Mutations in a nanobody designed against a PqqD family protein

The target is an HPr-rel-A system PqqD family protein from unclassified Ignavibacteria: MTNYHLQENLAVSDSGFLFHASTGETFTVNETGKTIIKLLQQKKEKDEIFSQLVNEFDIEAGLLEKDYEDFINQLKNFSLIEVK

The starting nanobody, numbered sequentially rather than by an antibody scheme, is: QVQLVESGGGLVQAGGSLRLSCAASGRTDSIYAMGWFRQAPGKEREFVAAIVSSFDLSYYADSVKGRFTISRDNAKNTVYLQMNSLKPEDTAVYYCAAGDREDRPLYGEDALEYWGQGTQVTVSS

In silico complex, binder last:
Amino acid sequence: MTNYHLQENLAVSDSGFLFHASTGETFTVNETGKTIIKLLQQKKEKDEIFSQLVNEFDIEAGLLEKDYEDFINQLKNFSLIEVK
Amino acid sequence: QVQLVESGGGLVQAGGSLRLSCAASGRTDSIYAMGWFRQAPGKEREFVAAIVSSFDLSYYADSVKGRFTISRDNAKNTVYLQMNSLKPEDTAVYYCAAGDREDRPLYGEDALEYWGQGTQVTVSS
């Protein structure tokens, strides 16, 4: 499984607001996106993240793979995450 | 194949608010990103805000952070731009744009191949 590591200077608010302190850049995400970010901050692996998303948000696991990888790619584009 | 129709533009006093809408029609099931650009007279078109389908990740230009909010309604293939605390320098034609390329940065014009006709926003002092 591919492991993704969030930059340690990324702050996440309860409202889904993301702040990258080193660049000053800000973003927003929906509730599912917020949960993904928090789980990545807790160093959870993809399998655990998917299991929790399916249970919490009643998301089809097969559809989640594409959306998750697209989300990760955007985080990479903003230098918020790296692949280990 | 994708048509974008903006609405909600108009004249507003400085400090006021407007909400722009962009409705997408046609082959909308492939749309990954939608966003707003603006062009003031005599200036280059500039990025305002964009949102992608993956968990509604949204990004904002520095000039609008904290004042503008982009959102979408998945059921209607519609994106909104809530503009608060408007300033005269926000006066511009606002364009909605959309693209189906998920491998491109969401703030780049080259990721967005469909464009609306634009809606005028005028902020008076």

All structures and outcomes here are computed predictions, plausible but unverified by measurement.

Step 1. Should mutating binder Glu102 to Ser be considered a downgrade from the starting design? No, it is a predicted upgrade and becomes the reference, the best design so far. Glutamate forms a salt bridge with target Lys66 but sits near the negative Asp70. Serine instead hydrogen-bonds to target Asp70 and, through its backbone, Gln74, so relief from repulsion probably outweighs the lost bridge.

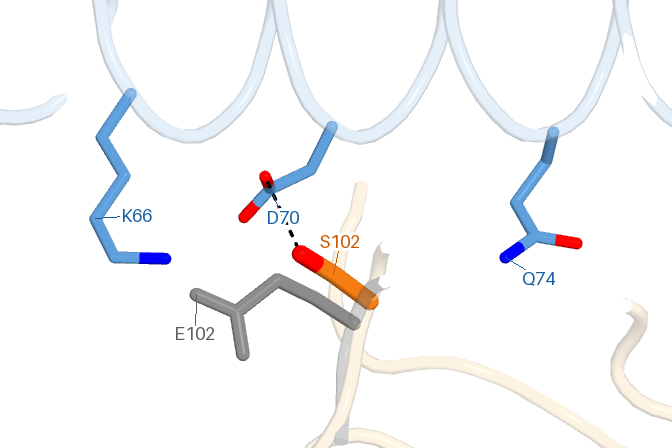
Glu102 to Ser, with the old side chain gray, the new one orange, and target Lys66, Asp70 and Gln74 blue. Here and below, any dashes link polar atoms that lie close in one sampled model; only those that persist from model to model count as bonds in the text.

Step 2. Do Ser53 to Arg, Leu57 to Phe and Pro105 to Tyr weaken or strengthen the binder's grip? They strengthen it in the model, and all three are carried forward. Arg53 gains a salt bridge with target Asp67, while position 105 stays against target Asn77. Phe57 keeps leucine's contacts with target Phe27, Val29, Phe71 and Gln74 and adds Leu75 and Phe78. A larger ring plausibly suits this mostly hydrophobic patch, but no single mutation can be credited.

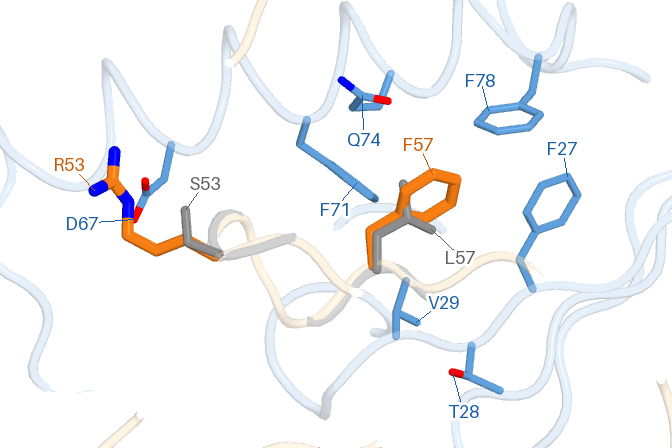
Leu57 to Phe and Ser53 to Arg, with target Phe27, Val29, Asp67, Phe71 and Phe78.

Step 3. If the reference acquires Ser58 to Ile, which way does binding move? Downward, the model predicts, so serine stays. The backbone hydrogen bond with target Thr28 survives, but isoleucine lacks the hydroxyl for serine's additional bond to that residue. Binder Arg53 also loses its salt bridge.

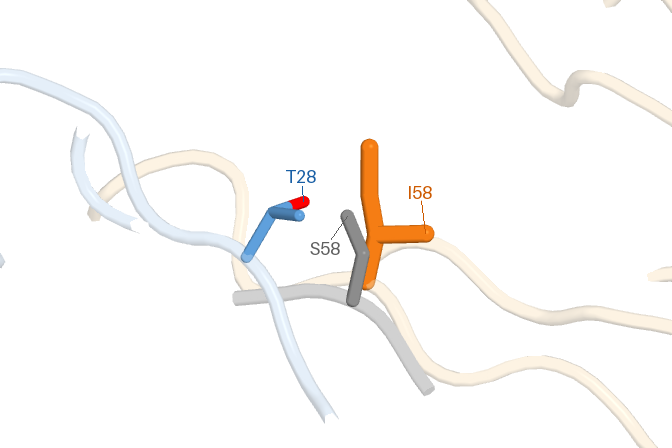
Ser58 to Ile beside target Thr28.

Step 4. Is the Ser54 to Ile variant a downgrade from the reference? Yes, a predicted downgrade, and it is set aside. Isoleucine trades a hydrogen bond to the backbone of target Asp67 for packing against Asp67 and Asp70. Binder Phe55 and Phe57 both lose contacts, suggesting that the added bulk unseats them.

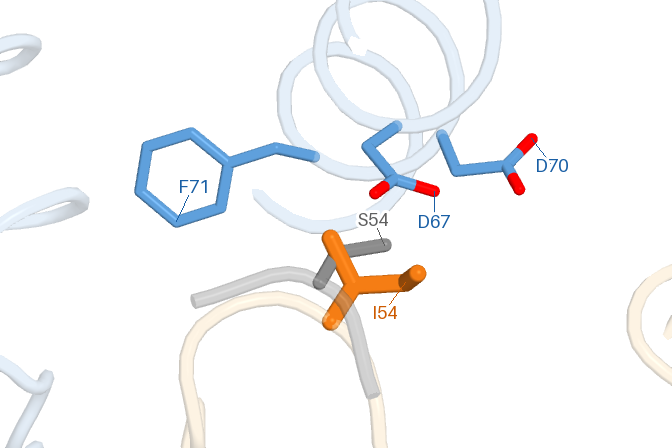
Ser54 to Ile, with target Asp67, Asp70 and Phe71.

Step 5. Do Tyr32 to Gln, Ser54 to Met and Asp56 to Lys loosen or tighten the binder's hold? They loosen the predicted hold greatly, and none is kept. Position 32 leaves target Asp70, while position 56 still meets target Asn30. Methionine reaches more of the target helix but gives up serine's hydrogen bond, and the binder loses packing at target Tyr68, Leu75 and Phe78. Any of the three could be responsible.

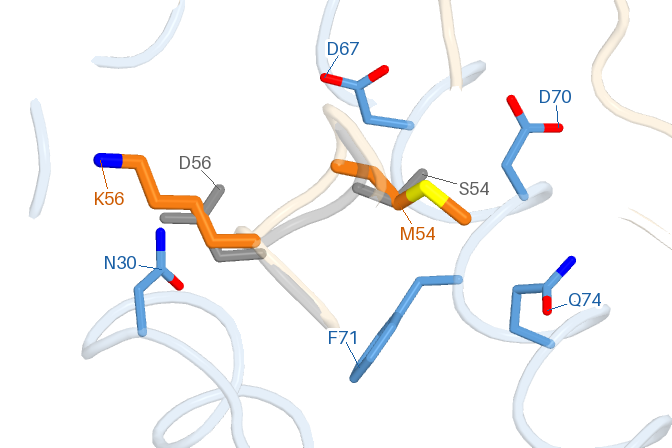
Ser54 to Met and Asp56 to Lys, with target Asn30, Asp67, Asp70, Phe71 and Gln74.

Step 6. Suppose the reference takes on Tyr107 to Gly: where does binding go? Upward, by prediction, and this variant becomes the reference. Tyrosine rests against target Phe78, which glycine only grazes, but binder Tyr105 shifts from target Asn77 onto Phe78. Removing one ring may let the other settle better.

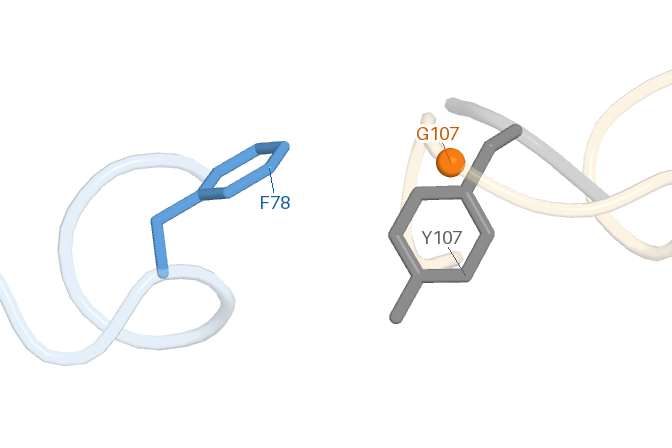
Tyr107 to Gly near target Phe78.

Step 7. Do Ser54 to Ala, Ser58 to Ile and Leu106 to Ile amount to a downgrade from the reference? Yes, in the model, so they are dropped. Positions 54 and 106 keep their partners, while position 58 loses its side-chain bond to target Thr28. Packing lost elsewhere, at target Glu25, Asp70 and Leu75, may contribute.

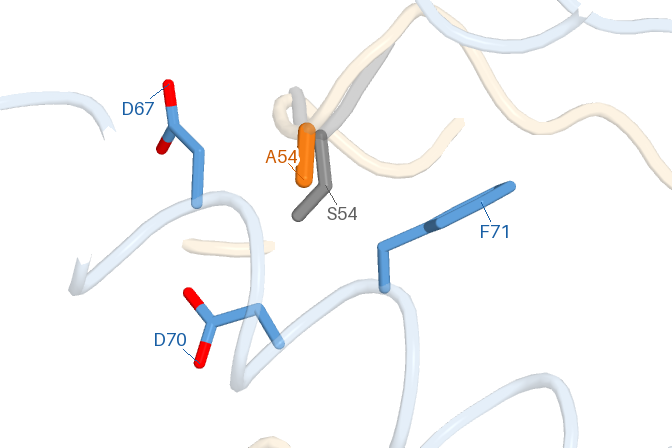
Ser54 to Ala, with target Asp67, Asp70 and Phe71.

Step 8. Is the binder's grip weaker or stronger with Phe55 to Leu, Tyr59 to Phe and Gly107 to Glu? It is computed to be far weaker, and the reference stands. Leu55 no longer reaches target Ile36, Leu64 or Tyr68, and Phe59 lacks the hydroxyl that bonds to target Glu25. Glu107, like glycine, hardly meets target Phe78. Both the lost packing and the lost bond may matter.

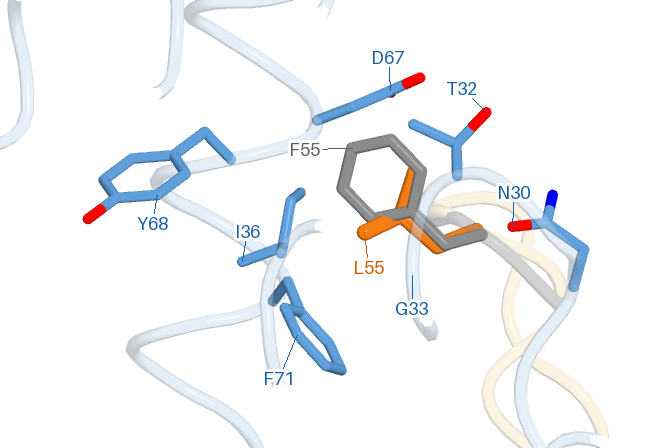
Phe55 to Leu, with target residues including Gly33, Ile36, Tyr68 and Phe71.

Step 9. With Ser58 to Ile, Arg104 to Tyr and Leu106 to Ile in the reference, which direction does binding take? Downward is the prediction, so none is retained. Tyr104 preserves the backbone hydrogen bonds to target Gln74 and Asn77. The cost may lie with Ile58, which forfeits a bond to target Thr28, or Ile106, which loses touch with target Gln74.

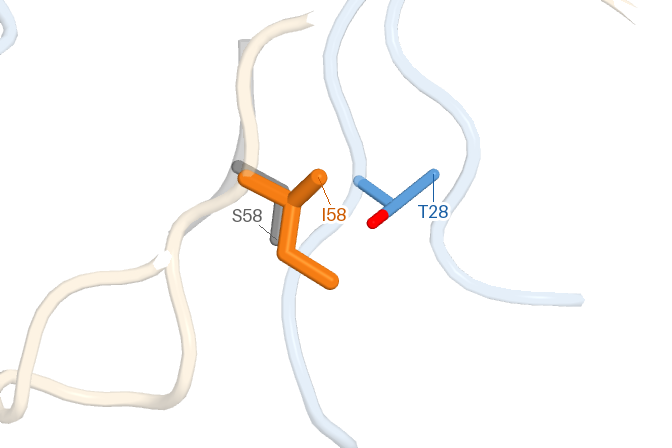
Ser58 to Ile, with target Thr28.

Step 10. Should Phe55 to Leu alone count as a downgrade from the reference? Yes, a large predicted one, and phenylalanine stays. Leucine holds the backbone bond with target Asn30 but again misses Ile36, Leu64 and Tyr68. This step isolates the mutation and suggests that being hydrophobic is not enough: the side chain must also fill the space between the target's helices.

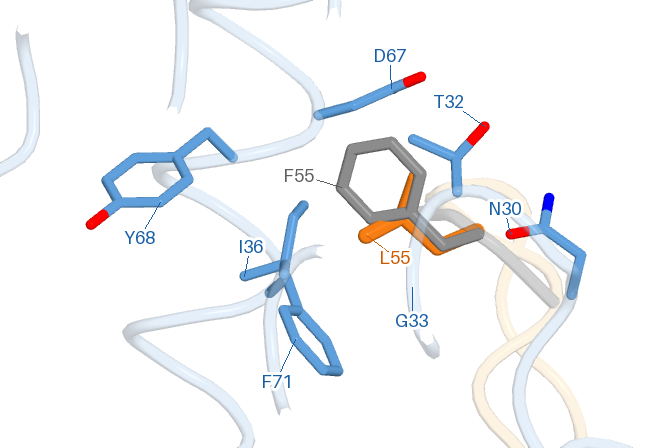
Phe55 to Leu, with target residues including Asn30, Ile36, Tyr68 and Phe71.

Step 11. Do Ser54 to Ala, Arg104 to Tyr and Tyr105 to Arg weaken or strengthen the binder's hold? They weaken the modelled hold and are discarded. Ala54 adds contact with target Asp70, but Tyr104 loses the backbone bonds to target Gln74 and Asn77, and Arg105 leaves target Phe78. Since Tyr104 keeps those bonds in step 9, the combination probably disturbs the loop.

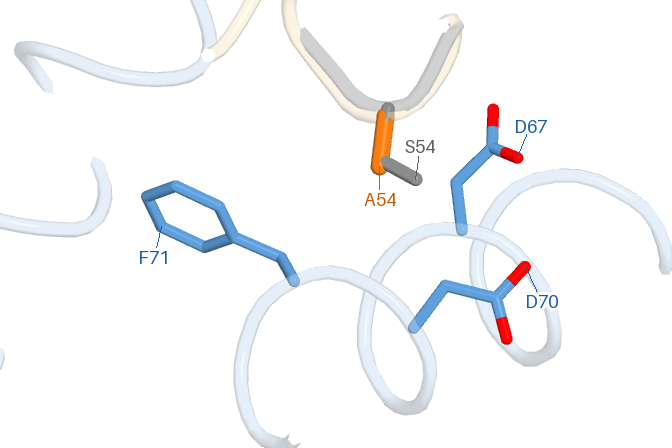
Ser54 to Ala beside target Asp67, Asp70 and Phe71.

Step 12. If the reference acquires Tyr32 to Trp, Phe55 to Ile and Phe57 to Leu, how does binding move? Sharply downward, by prediction, leaving the reference unchanged. The variant cannot be placed reliably on the target, so its contacts are unknown. Removing both extensively packed phenylalanine rings is a plausible cause, though Trp32 may contribute.

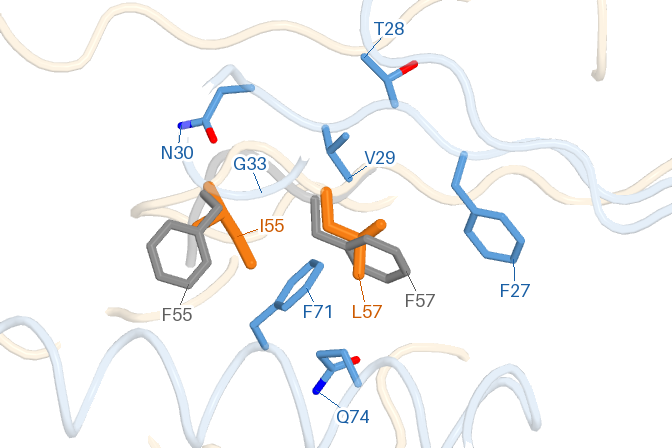
Phe55 to Ile and Phe57 to Leu, with target residues including Phe27, Val29, Gly33 and Phe71.

Step 13. Is Ser58 to Ile alone a downgrade from the reference, which now carries Gly107? Yes, a large one in the model, and it is not adopted. The side-chain bond to target Thr28 disappears again, as do packing at target Glu25 and Leu75 and binder Arg104's bond to target Gln74. Serine may help align the wider interface.

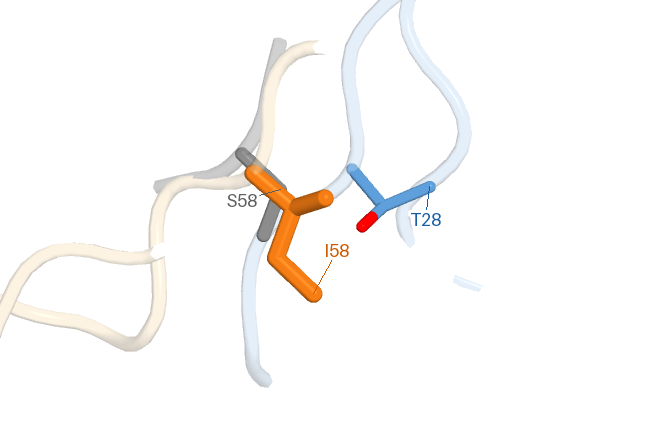
Ser58 to Ile next to target Thr28.

Step 14. Do Ser54 to Ala, Ser58 to Ile and Tyr105 to Arg loosen or tighten the binder's grip? Neither: the predicted grip is essentially unchanged, and the reference stays. Ala54 keeps its partners and Ile58 again loses a bond to target Thr28. Arg105 still touches target Phe78, adding Asn77 and a salt bridge with Glu25. That bridge may compensate, but its absence in step 11 suggests it depends on context.

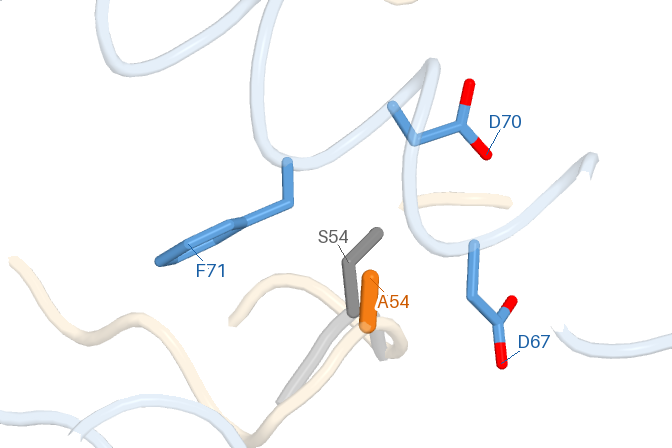
Ser54 to Ala near target Asp67, Asp70 and Phe71.

Step 15. Where does binding head if the reference takes only Ser54 to Ala? Downward, the model expects, so serine remains. Both residues lie against target Asp67 and Phe71, so local contacts do not explain the drop, though binder Phe57 does lose target Leu75.

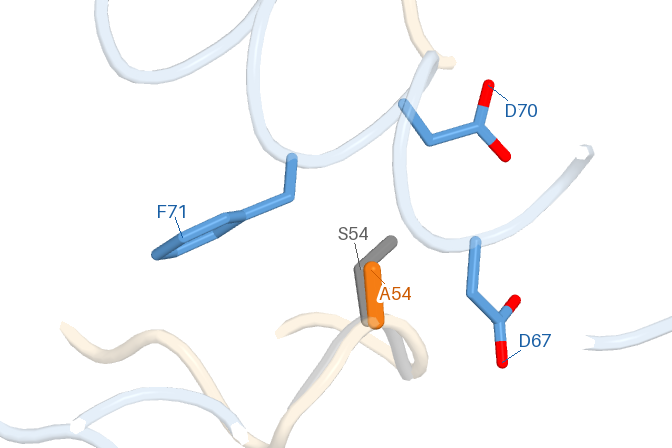
Ser54 to Ala, shown with target Asp67, Asp70 and Phe71.

Step 16. Should Phe57 to Asn be considered a downgrade from the reference? Yes, a severe predicted downgrade, and it is not kept. No dependable bound arrangement emerges. A small polar amide is presumably a poor substitute for a ring among target Phe27, Val29, Phe71, Leu75 and Phe78.

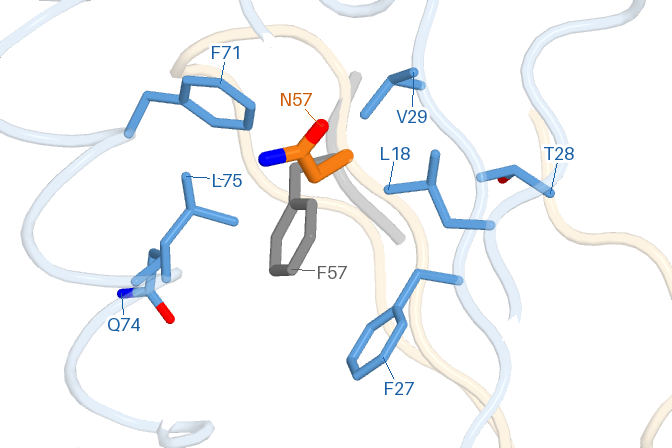
Phe57 to Asn laid onto the reference's pose, with target residues including Phe27, Val29, Phe71 and Leu75.

The best design overall comes from step 6 and is predicted, with a confidently modelled interface, to bind far better than the start. It carries Ser53 to Arg, Leu57 to Phe, Glu102 to Ser, Pro105 to Tyr and Tyr107 to Gly: QVQLVESGGGLVQAGGSLRLSCAASGRTDSIYAMGWFRQAPGKEREFVAAIVRSFDFSYYADSVKGRFTISRDNAKNTVYLQMNSLKPEDTAVYYCAAGDRSDRYLGGEDALEYWGQGTQVTVSS

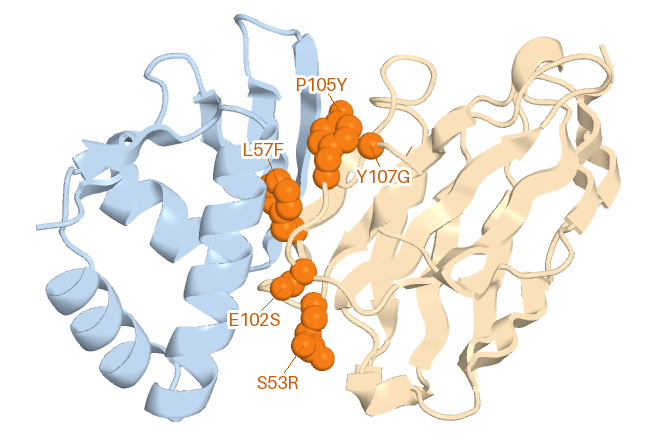
The final complex, with the target pale blue, the binder pale orange and the mutated side chains as orange spheres.

The predictions favor large aromatic side chains at binder positions 55 and 57. Phe55 reaches target Ile36, Leu64 and Tyr68, while Phe57 covers the patch around target Phe27, Phe71 and Phe78. Beside them, the model prefers serine at 54 and hydroxyl groups on Ser58 and Tyr59, which bond to target Thr28 and Glu25. Backbone bonds from binder positions 55, 58 and 60 tie this segment to the target's strand.

In the binder's CDR3 loop, the predictions favor a small, neutral hydrogen-bonding residue at 102 and glycine at 107, with Tyr105 and Leu106 against target Phe78. They argue against a negative charge beside target Asp70, extra bulk at binder position 54, isoleucine at 58, and smaller replacements for either phenylalanine.